Fitting a nanobody to an acidic helical surface

How does a protein grip helices studded with carboxylates? Charged groups are comfortable in water, and a binder that covers them must offer something in return. That is the problem posed by our target, a methyl-accepting chemotaxis protein from Oceanospirillaceae, or possibly one domain of it. Every structure and every effect on binding here comes from computation, and none has been measured.

The target sequence is: MSQTLHQLAAQAAQLQQALAGAADSMEQYEYNLQGIQRCAEQISKCVRMVGNNRTAALSARDTRKIMDQLESATDELMELLSK

The starting nanobody, a VHH of 126 residues, is: EVQLVESGGGLVQAGDSLRLSCTASGRTSSINLMAWFRQAPGKEREFVSVIRVLTGRTDYADSVRGRFSISADSAKNTVYLQMNSLKPEDTAVYYCAVSNEFPSSGISEEDVYDHWGQGTQVTVSS

Modelled complex:
């Protein structure tokens, strides 16, 4: 009888710890998703700025800056996706 | 709009440690870079350190690498600068700065940063 109660208490404690771990994992997952969305928004912005080049000429310096921003946002996106 | 408040400055002895904090408030959801700059009397403001808040990647000026450590608490929109082994030449006003941009280079340039704090004085006596 008391051995069964000990086993149930141990299982309850293990479940509580597993649930806390799952909650922590879900918070990290949500944060990563927000970061993924922000990277994607930056990539889309950079692509649109380059696409508008036909109607508003970009200098070589401005084009280089946009491509730098695109590269960085892509690198950060790939890093977040690897989690 | 974003507001930045630095704290933790003070007067310390050479060799001591000091930790600065900077808390962002307002429209903080778009911040990608949080950085520290410093300006010594009679000198131009110079880059100290930066953290990319989404990935946690960091970079440092050569003069502080190995002695200073930048970290962030995204839940509090706060960046920290842990300054160890302080030298008299570290004496400066330390400014917090943030950017919404995603530069792969040029992160030490002031024009990358959109918002700046008022600064906190750090004085290191010999």
């Amino acid at each position: 009888m008391s051995q069964t109660l000990h086993q149930l208490a141990a299982q309850a404690a293990q479940l509580q710890q597993a649930l806390a771990g799952a909650a922590d994992s879900m918070e990290q997952y949500e944060y990563n998703l927000q970061g993924i969305q922000r990277c994607a928004e930056q990539i889309s912005k950079c692509v649109r700025m380059v696409g508008n080049n036909r109607t508003a000429a970009l200098s070589a310096r401005d084009t280089r800056k946009i491509m730098d921003q695109l590269e960085s946002a892509t690198d950060e996106l790939m890093e977040l996706l690897s989690k | 709009e974003v507001q930045l408040v630095e704290s933790g400055g003070g007067l310390v002895q050479a060799g001591d440690s000091l930790r600065l904090s900077c808390t962002a408030s307002g429209r903080t959801s778009s911040i990608n870079l949080m950085a520290w700059f410093r300006q010594a009397p009679g000198k131009e403001r110079e880059f100290v350190s930066v953290i990319r808040v989404l990935t946690g990647r960091t970079d440092y000026a050569d003069s502080v690498r190995g002695r200073f450590s930048i970290s962030a608490d995204s839940a509090k929109n706060t960046v920290y600068l842990q300054m160890n082994s302080l030298k008299p030449e570290d004496t400066a006003v330390y400014y917090c700065a943030v950017s919404n941009e995603f530069p792969s280079s040029g992160i030490s340039e002031e024009d990358v940063y959109d918002h700046w704090g008022q600064g906190t004085q750090v004085t290191v006596s010999s």

Residues are numbered sequentially along each chain, with no antibody numbering scheme. In the starting model, the binder's CDR1 loop meets target Arg38, CDR2 reaches from Tyr31 to Glu76 and Glu79, and CDR3 lies along Asp68, Gln69 and Ser72. A script chooses the mutations, and each variant is built on and compared with the best design so far, the incumbent.

1. Does Ser105Arg compromise binding relative to the starting design? No, it is predicted to match it. This CDR3 serine only grazes target Asp68, and arginine does the same. A positive charge near an acid looks attractive, but no salt bridge forms in this model. The starting design remains the incumbent.

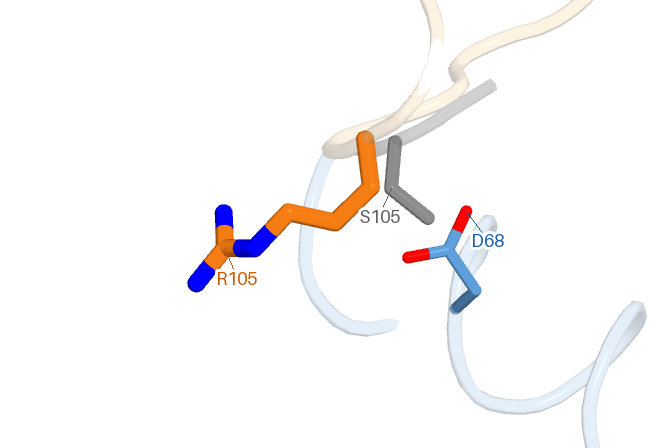
Ser105Arg beside target Asp68, with the old side chain in gray, the new one in orange and target residues in blue. These views use one predicted model apiece and draw its polar contacts as dashes; the text goes by what most predictions agree on, which may be fewer bonds.

2. Suppose someone claims that Thr55Asn makes a better binder. Do you agree? You should disagree, as predicted binding is worse. Thr55, in CDR2, rests against target Glu76 and Glu79. Asparagine is similar in size but lacks threonine's methyl group and branch near the backbone, which may matter for that fit. The variant cannot be placed reliably on the target, so this remains an inference, and the threonine stays.

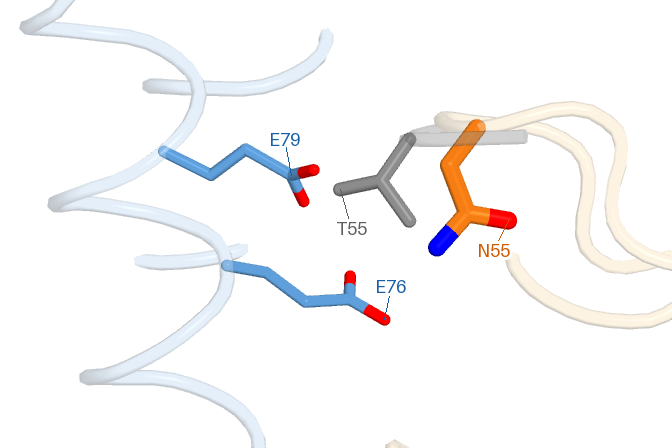
Thr55Asn with target Glu76 and Glu79.

3. What happens when the binder carries Ser30Gly, Asn32Ala and Ser104Phe? Predicted binding deteriorates. In the incumbent's CDR1, Ser30 hydrogen-bonds to target Arg38 through the backbone, while Asn32 brushes Arg38 and Glu76. In CDR3, Ser104 bonds to Asp68 through both backbone and side chain. Phenylalanine puts a large nonpolar ring in that polar setting, a possible cost, but with no trustworthy model of the complex we cannot single it out. All three are dropped.

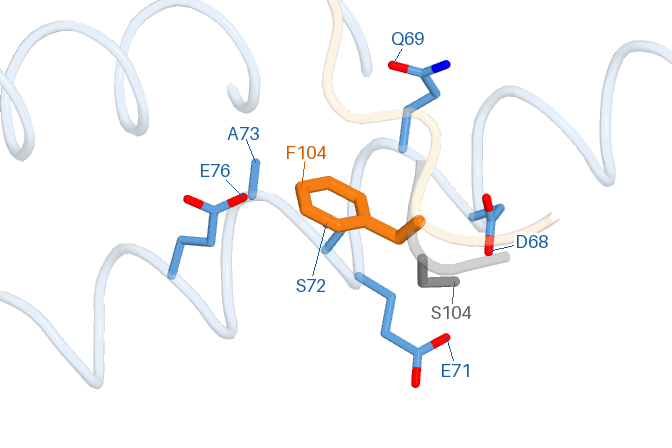
Ser104Phe laid onto the earlier design's pose, with target Asp68, Gln69, Glu71, Ser72, Ala73 and Glu76.

4. Does Ser30Asp weaken binding? No, the prediction is about the same. You might expect aspartate to pair with target Arg38, yet it simply keeps the backbone hydrogen bond that serine made. A main-chain contact can be indifferent to the side chain, as this one seems to be. The incumbent stands.

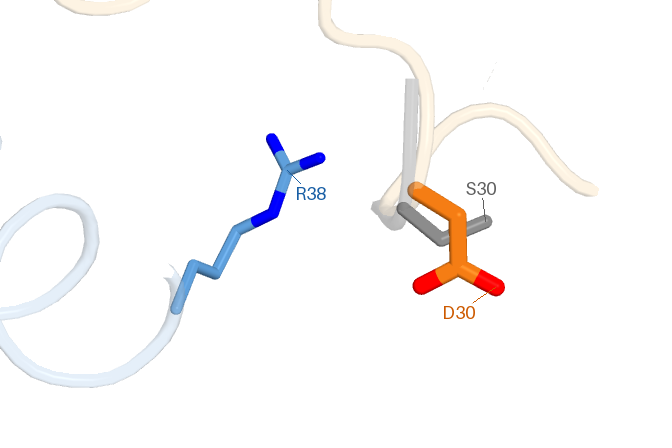
Ser30Asp next to target Arg38.

5. Would you agree that Ser104Asn binds better than the incumbent? The prediction disagrees, making them about equal. Asparagine keeps the backbone bond to target Asp68, lies against Asp68 and Ser72, and trades serine's side-chain bond to Asp68 for one to Glu71. Exchanging one acidic partner for another apparently gains little, and the mutation is not kept.

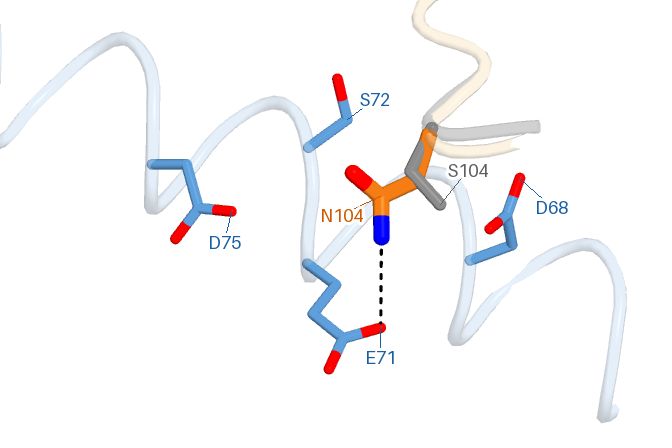
Ser104Asn among target Asp68, Glu71, Ser72 and Asp75.

6. What becomes of binding with Ser105Asn? It is predicted to stay level. Serine hardly reaches target Asp68, and asparagine makes no lasting contact at all. In this form of CDR3, position 105 seems to have little to lose. We still hold the starting design.

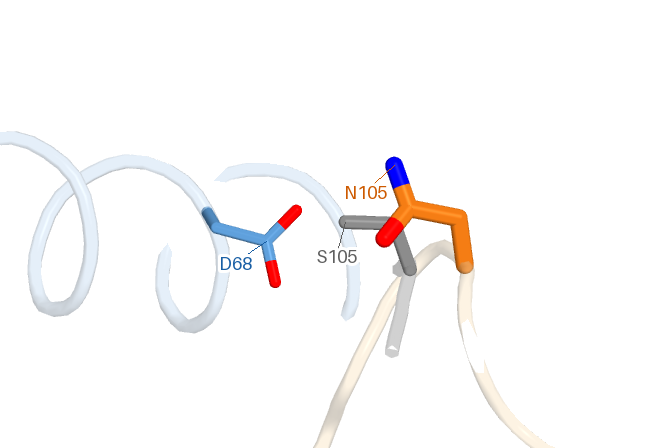
Ser105Asn near target Asp68.

7. Do Arg52His and Thr55Arg together compromise binding? Yes, the computed result is worse. In CDR2, Arg52 hydrogen-bonds to target Ser72 and forms a salt bridge with Glu76, while Thr55 sits against Glu76 and Glu79. Histidine is shorter than arginine and mostly neutral, and a new arginine at 55 need not replace a charge lost at 52. No dependable bound arrangement emerges, so either mutation could be responsible, and both are discarded.

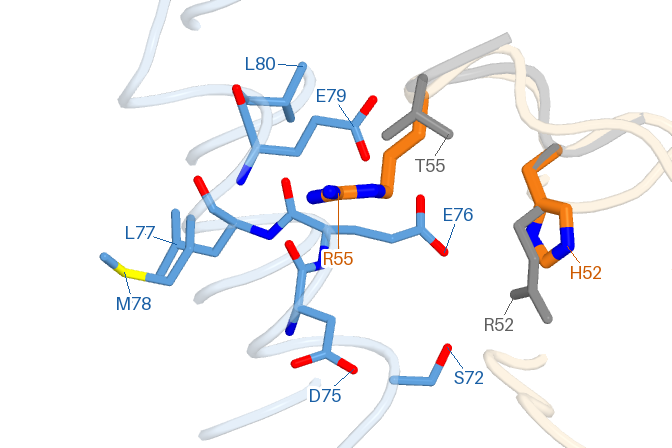
Thr55Arg and Arg52His laid onto the earlier design's pose, with target Ser72 and the stretch from Asp75 to Leu80.

8. Take the claim that Pro103Ala gives a better binder. Agree or disagree? Agree, it is predicted to bind better. Alanine keeps proline's backbone hydrogen bond to target Ser72, and the changes appear in its CDR3 neighbours. Ser105 now bonds to Asp68 through backbone and side chain, and Ser104 settles against Glu71. In exchange, Ser104 loses its side-chain bond to Asp68, and Phe102 its backbone bonds to Gln69 and Ser72. Proline's ring restricts the main chain, so removing it plausibly lets the loop find a better seat. This variant becomes the incumbent.

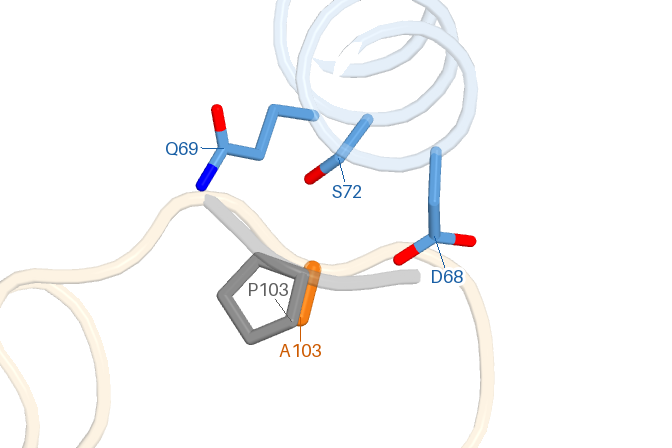
Pro103Ala with target Asp68, Gln69 and Ser72.

9. What happens to binding with Arg57Thr and Ser105Asp? It is predicted to deteriorate sharply. In the incumbent, CDR2's Arg57 only skims target Glu79, but Ser105 is hydrogen-bonded to Asp68. The variant removes a positive charge facing an acidic surface and adds a negative one beside a carboxylate. Repulsion is a reasonable inference, though the complex is too uncertain to confirm it or divide the blame. Neither mutation is kept.

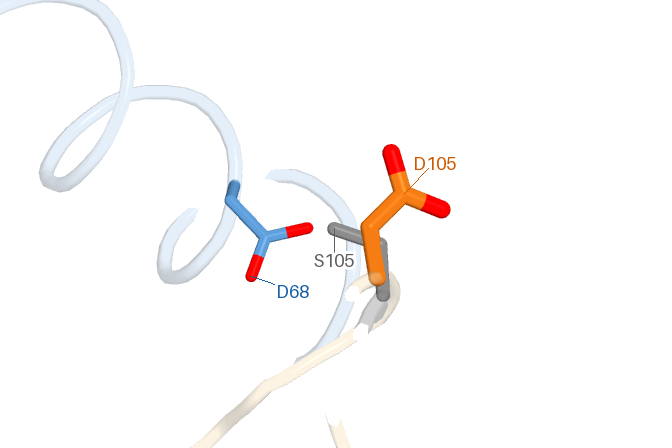
Ser105Asp beside target Asp68.

10. Does combining Asn100Thr with Ser105Arg compromise binding? No, it is a predicted improvement. Neither residue at CDR3 position 100 makes steady contact with the target. Arg105 keeps the backbone bond to target Asp68 and replaces serine's side-chain bond with salt bridges to Asp68 and Glu71, while binder Arg52 loses its bond to Ser72. Recall that Ser105Arg made no difference earlier. Pro103Ala may have brought it within reach of the acids, although Thr100 could also help shape the loop. Both mutations enter the incumbent.

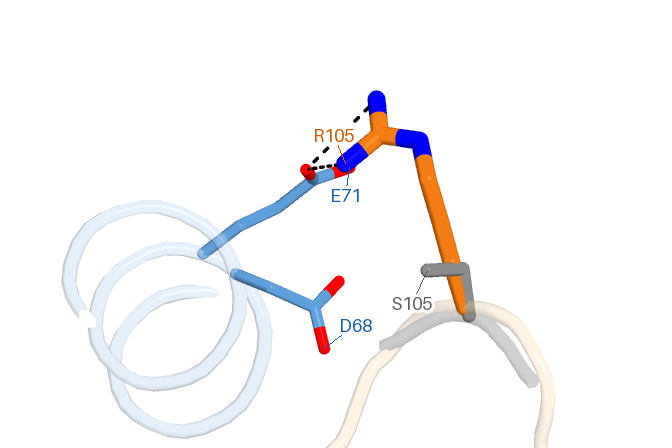
Ser105Arg with target Asp68 and Glu71.

11. Someone proposes that Arg57Pro with Ser104Thr binds better. Do you agree? The prediction says it binds worse. Thr104 keeps serine's contacts and adds a hydrogen bond to target Asp68, and binder Thr55 gains one to Glu76. But Pro57 gives up the salt bridge that Arg57 makes with Glu79 in this incumbent. Nearby, Arg52 loses its bridge to Glu76, and Leu54 comes away from Gly35 and Arg38. The losses cluster in CDR2, which suggests, without proving, that proline unsettles that loop. The incumbent is unchanged.

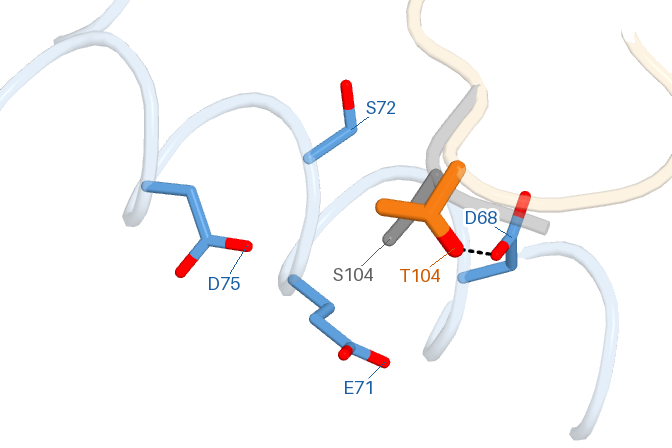
Ser104Thr among target Asp68, Glu71, Ser72 and Asp75.

12. How does binding respond to Ser29Pro, Glu101Leu and Ser104Tyr? The computed result is far worse. Pro29, in CDR1, loses the backbone bond to target Arg38, and Leu101, in CDR3, cannot make glutamate's hydrogen bond to Gln69. Tyr104 keeps serine's contacts and gains none for its bulk. Elsewhere, the salt bridge from Arg52 to Glu76 fades to simple contact, that from Arg105 to Asp68 disappears, and Thr55 loses a backbone bond to target Lys83. With polar contacts failing across the interface, we cannot name one culprit, and the set is dropped.

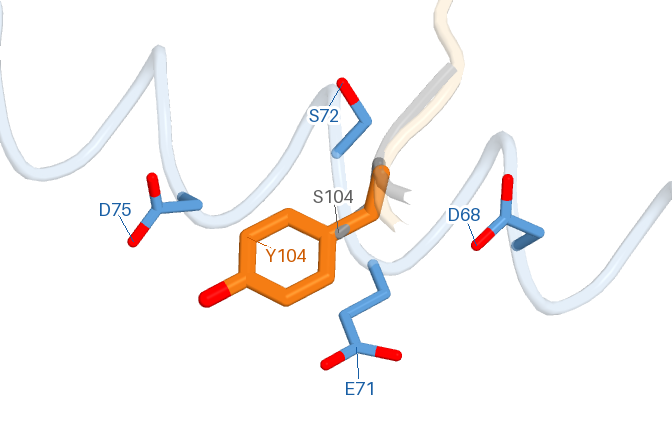
Ser104Tyr with target Asp68, Glu71, Ser72 and Asp75.

13. Do Thr55Leu and Arg105Lys compromise binding? Yes, and by a large predicted margin. Leu55 touches target Glu76, Glu79 and Leu80 as threonine does, but loses the backbone bond to Lys83. Lys105 retains the backbone bond to Asp68 and the bridge to Glu71, but no longer forms a salt bridge with Asp68. Arginine's broad guanidinium may suit neighbouring acids better than lysine's compact amine. Still, such modest contact changes do not fully explain so large a fall, and every replacement of Thr55 so far has accompanied a loss. We keep Thr55 and Arg105.

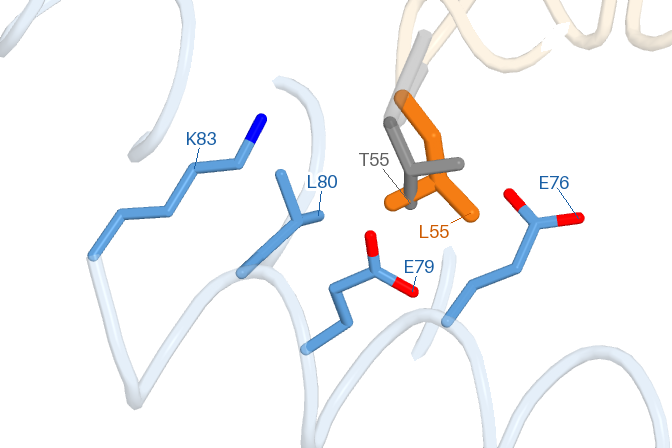
Thr55Leu with target Glu76, Glu79, Leu80 and Lys83.

14. Consider the claim that Ser30Gly with Ser104Gln is an improvement. Agree or disagree? Disagree, since predicted binding is about equal. Gly30 keeps the backbone bond to target Arg38, again suggesting that this side chain matters little. Gln104 preserves serine's contacts and reaches a further partner, Asp75. An exposed hydrogen bond may only replace one with water, and the incumbent stays.

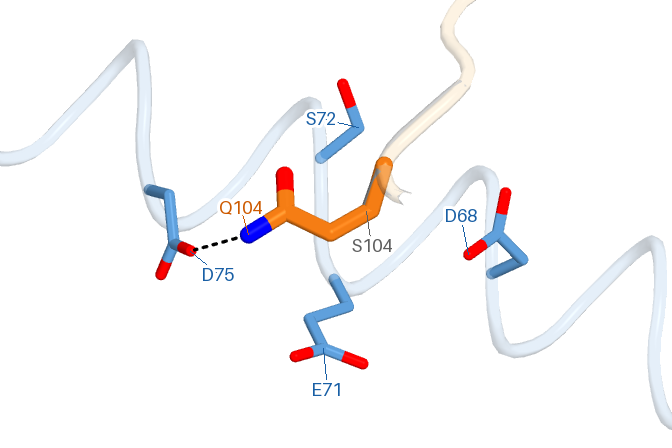
Ser104Gln among target Asp68, Glu71, Ser72 and Asp75.

15. What happens with Ser29Asn, Leu54Phe and Ser104Asn? Binding is expected to stay level. Asn29 moves its backbone bond from target Arg38 to Gln34. Phe54 extends leucine's contact with Gly35 and Arg38 to Tyr31, Gln34 and Leu80, while Asn104 bonds to Ser72 and Asp75 but leaves Glu71. Elsewhere, Arg52 bonds to Ser72 again, Arg57 lies against Glu79 and Thr100 gains a backbone bond to Arg38, but Ile31 and Glu101 lose their bonds to Arg38 and Gln69. Gains and losses appear to cancel, and nothing is carried forward.

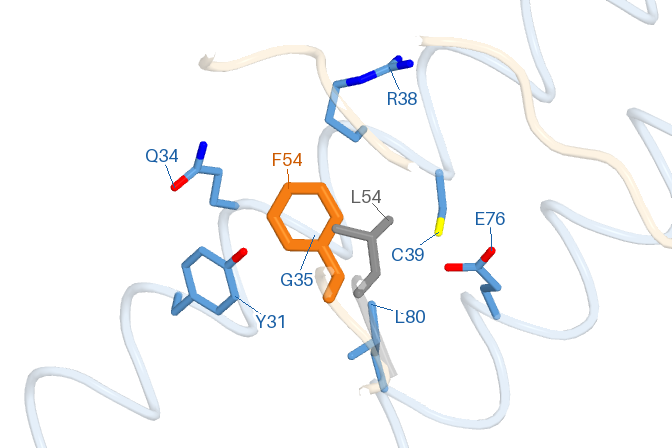
Leu54Phe with target Tyr31, Gln34, Gly35, Arg38, Cys39, Glu76 and Leu80.

16. Do Asn32His, Leu54Ile and Ser104Ala compromise binding? No, they are predicted to improve it. Where Asn32 merely brushed target Arg38, His32 rests on Glu76 and hydrogen-bonds to it. Ile54 keeps Gly35 and Arg38 and adds Cys39 and Leu80, nonpolar company that suits its branched side chain. Ala104 keeps serine's contacts without a hydroxyl. These gains seem to outweigh the loss of Ser29's bond to Arg38, Phe102's contact with Glu76 and Arg105's bridge to Asp68. The three share the credit, and all are kept.

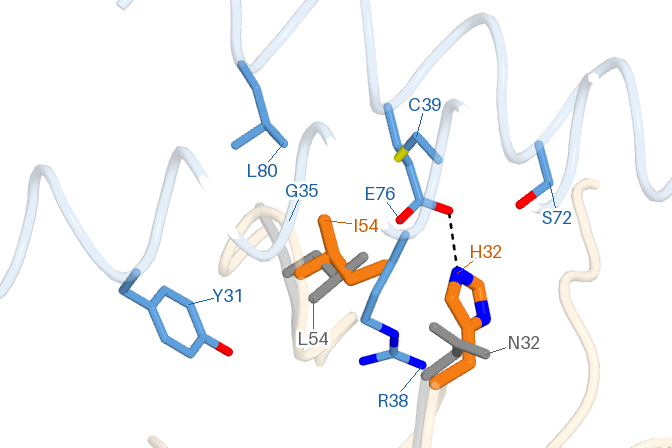
Leu54Ile and Asn32His with target Tyr31, Gly35, Arg38, Cys39, Ser72, Glu76 and Leu80.

That variant is the best overall, carrying Asn32His, Leu54Ile, Asn100Thr, Pro103Ala, Ser104Ala and Ser105Arg. It is predicted to bind far better than the starting design, with moderate confidence in the modelled interface.

Its sequence is: EVQLVESGGGLVQAGDSLRLSCTASGRTSSIHLMAWFRQAPGKEREFVSVIRVITGRTDYADSVRGRFSISADSAKNTVYLQMNSLKPEDTAVYYCAVSTEFAARGISEEDVYDHWGQGTQVTVSS

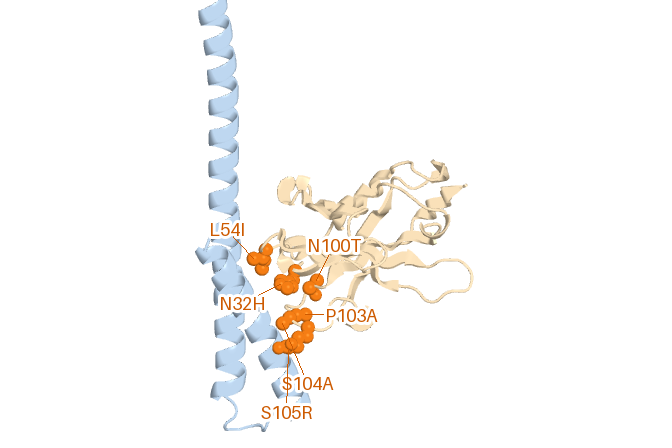
The final complex, with the target in pale blue, the binder in pale orange and the side chains that differ from the start as orange spheres.

So what does this target want? The predictions favor positive charges placed where they can reach its acids: binder Arg52 at Glu76, Arg57 at Glu79 and Arg105 at Glu71. They favor a hydrogen-bonding residue such as His32 at Glu76, and threonine at 55, against Glu76, Glu79 and Leu80. Nonpolar side chains carry the packing, with Ile54 over Gly35, Cys39 and Leu80, and Phe102, never varied here, against Cys39, Gln42 and Ala73.

Backbone hydrogen bonds do much of the rest, from binder positions 30 and 31 to Arg38, 53 to Tyr31, and 103 to 105 along Ser72 and Asp68. Alanine is favored over proline at 103 and suffices at 104, where extra polar contacts bring no evident gain, while position 30 is permissive.

The predictions argue against replacing Thr55. More tentatively, because these mutations came in combinations, they advise against removing the CDR2 arginines, putting aspartate or lysine at 105 or an aromatic ring at 104, introducing proline at 29 or 57, and swapping Glu101, the partner of target Gln69, for leucine.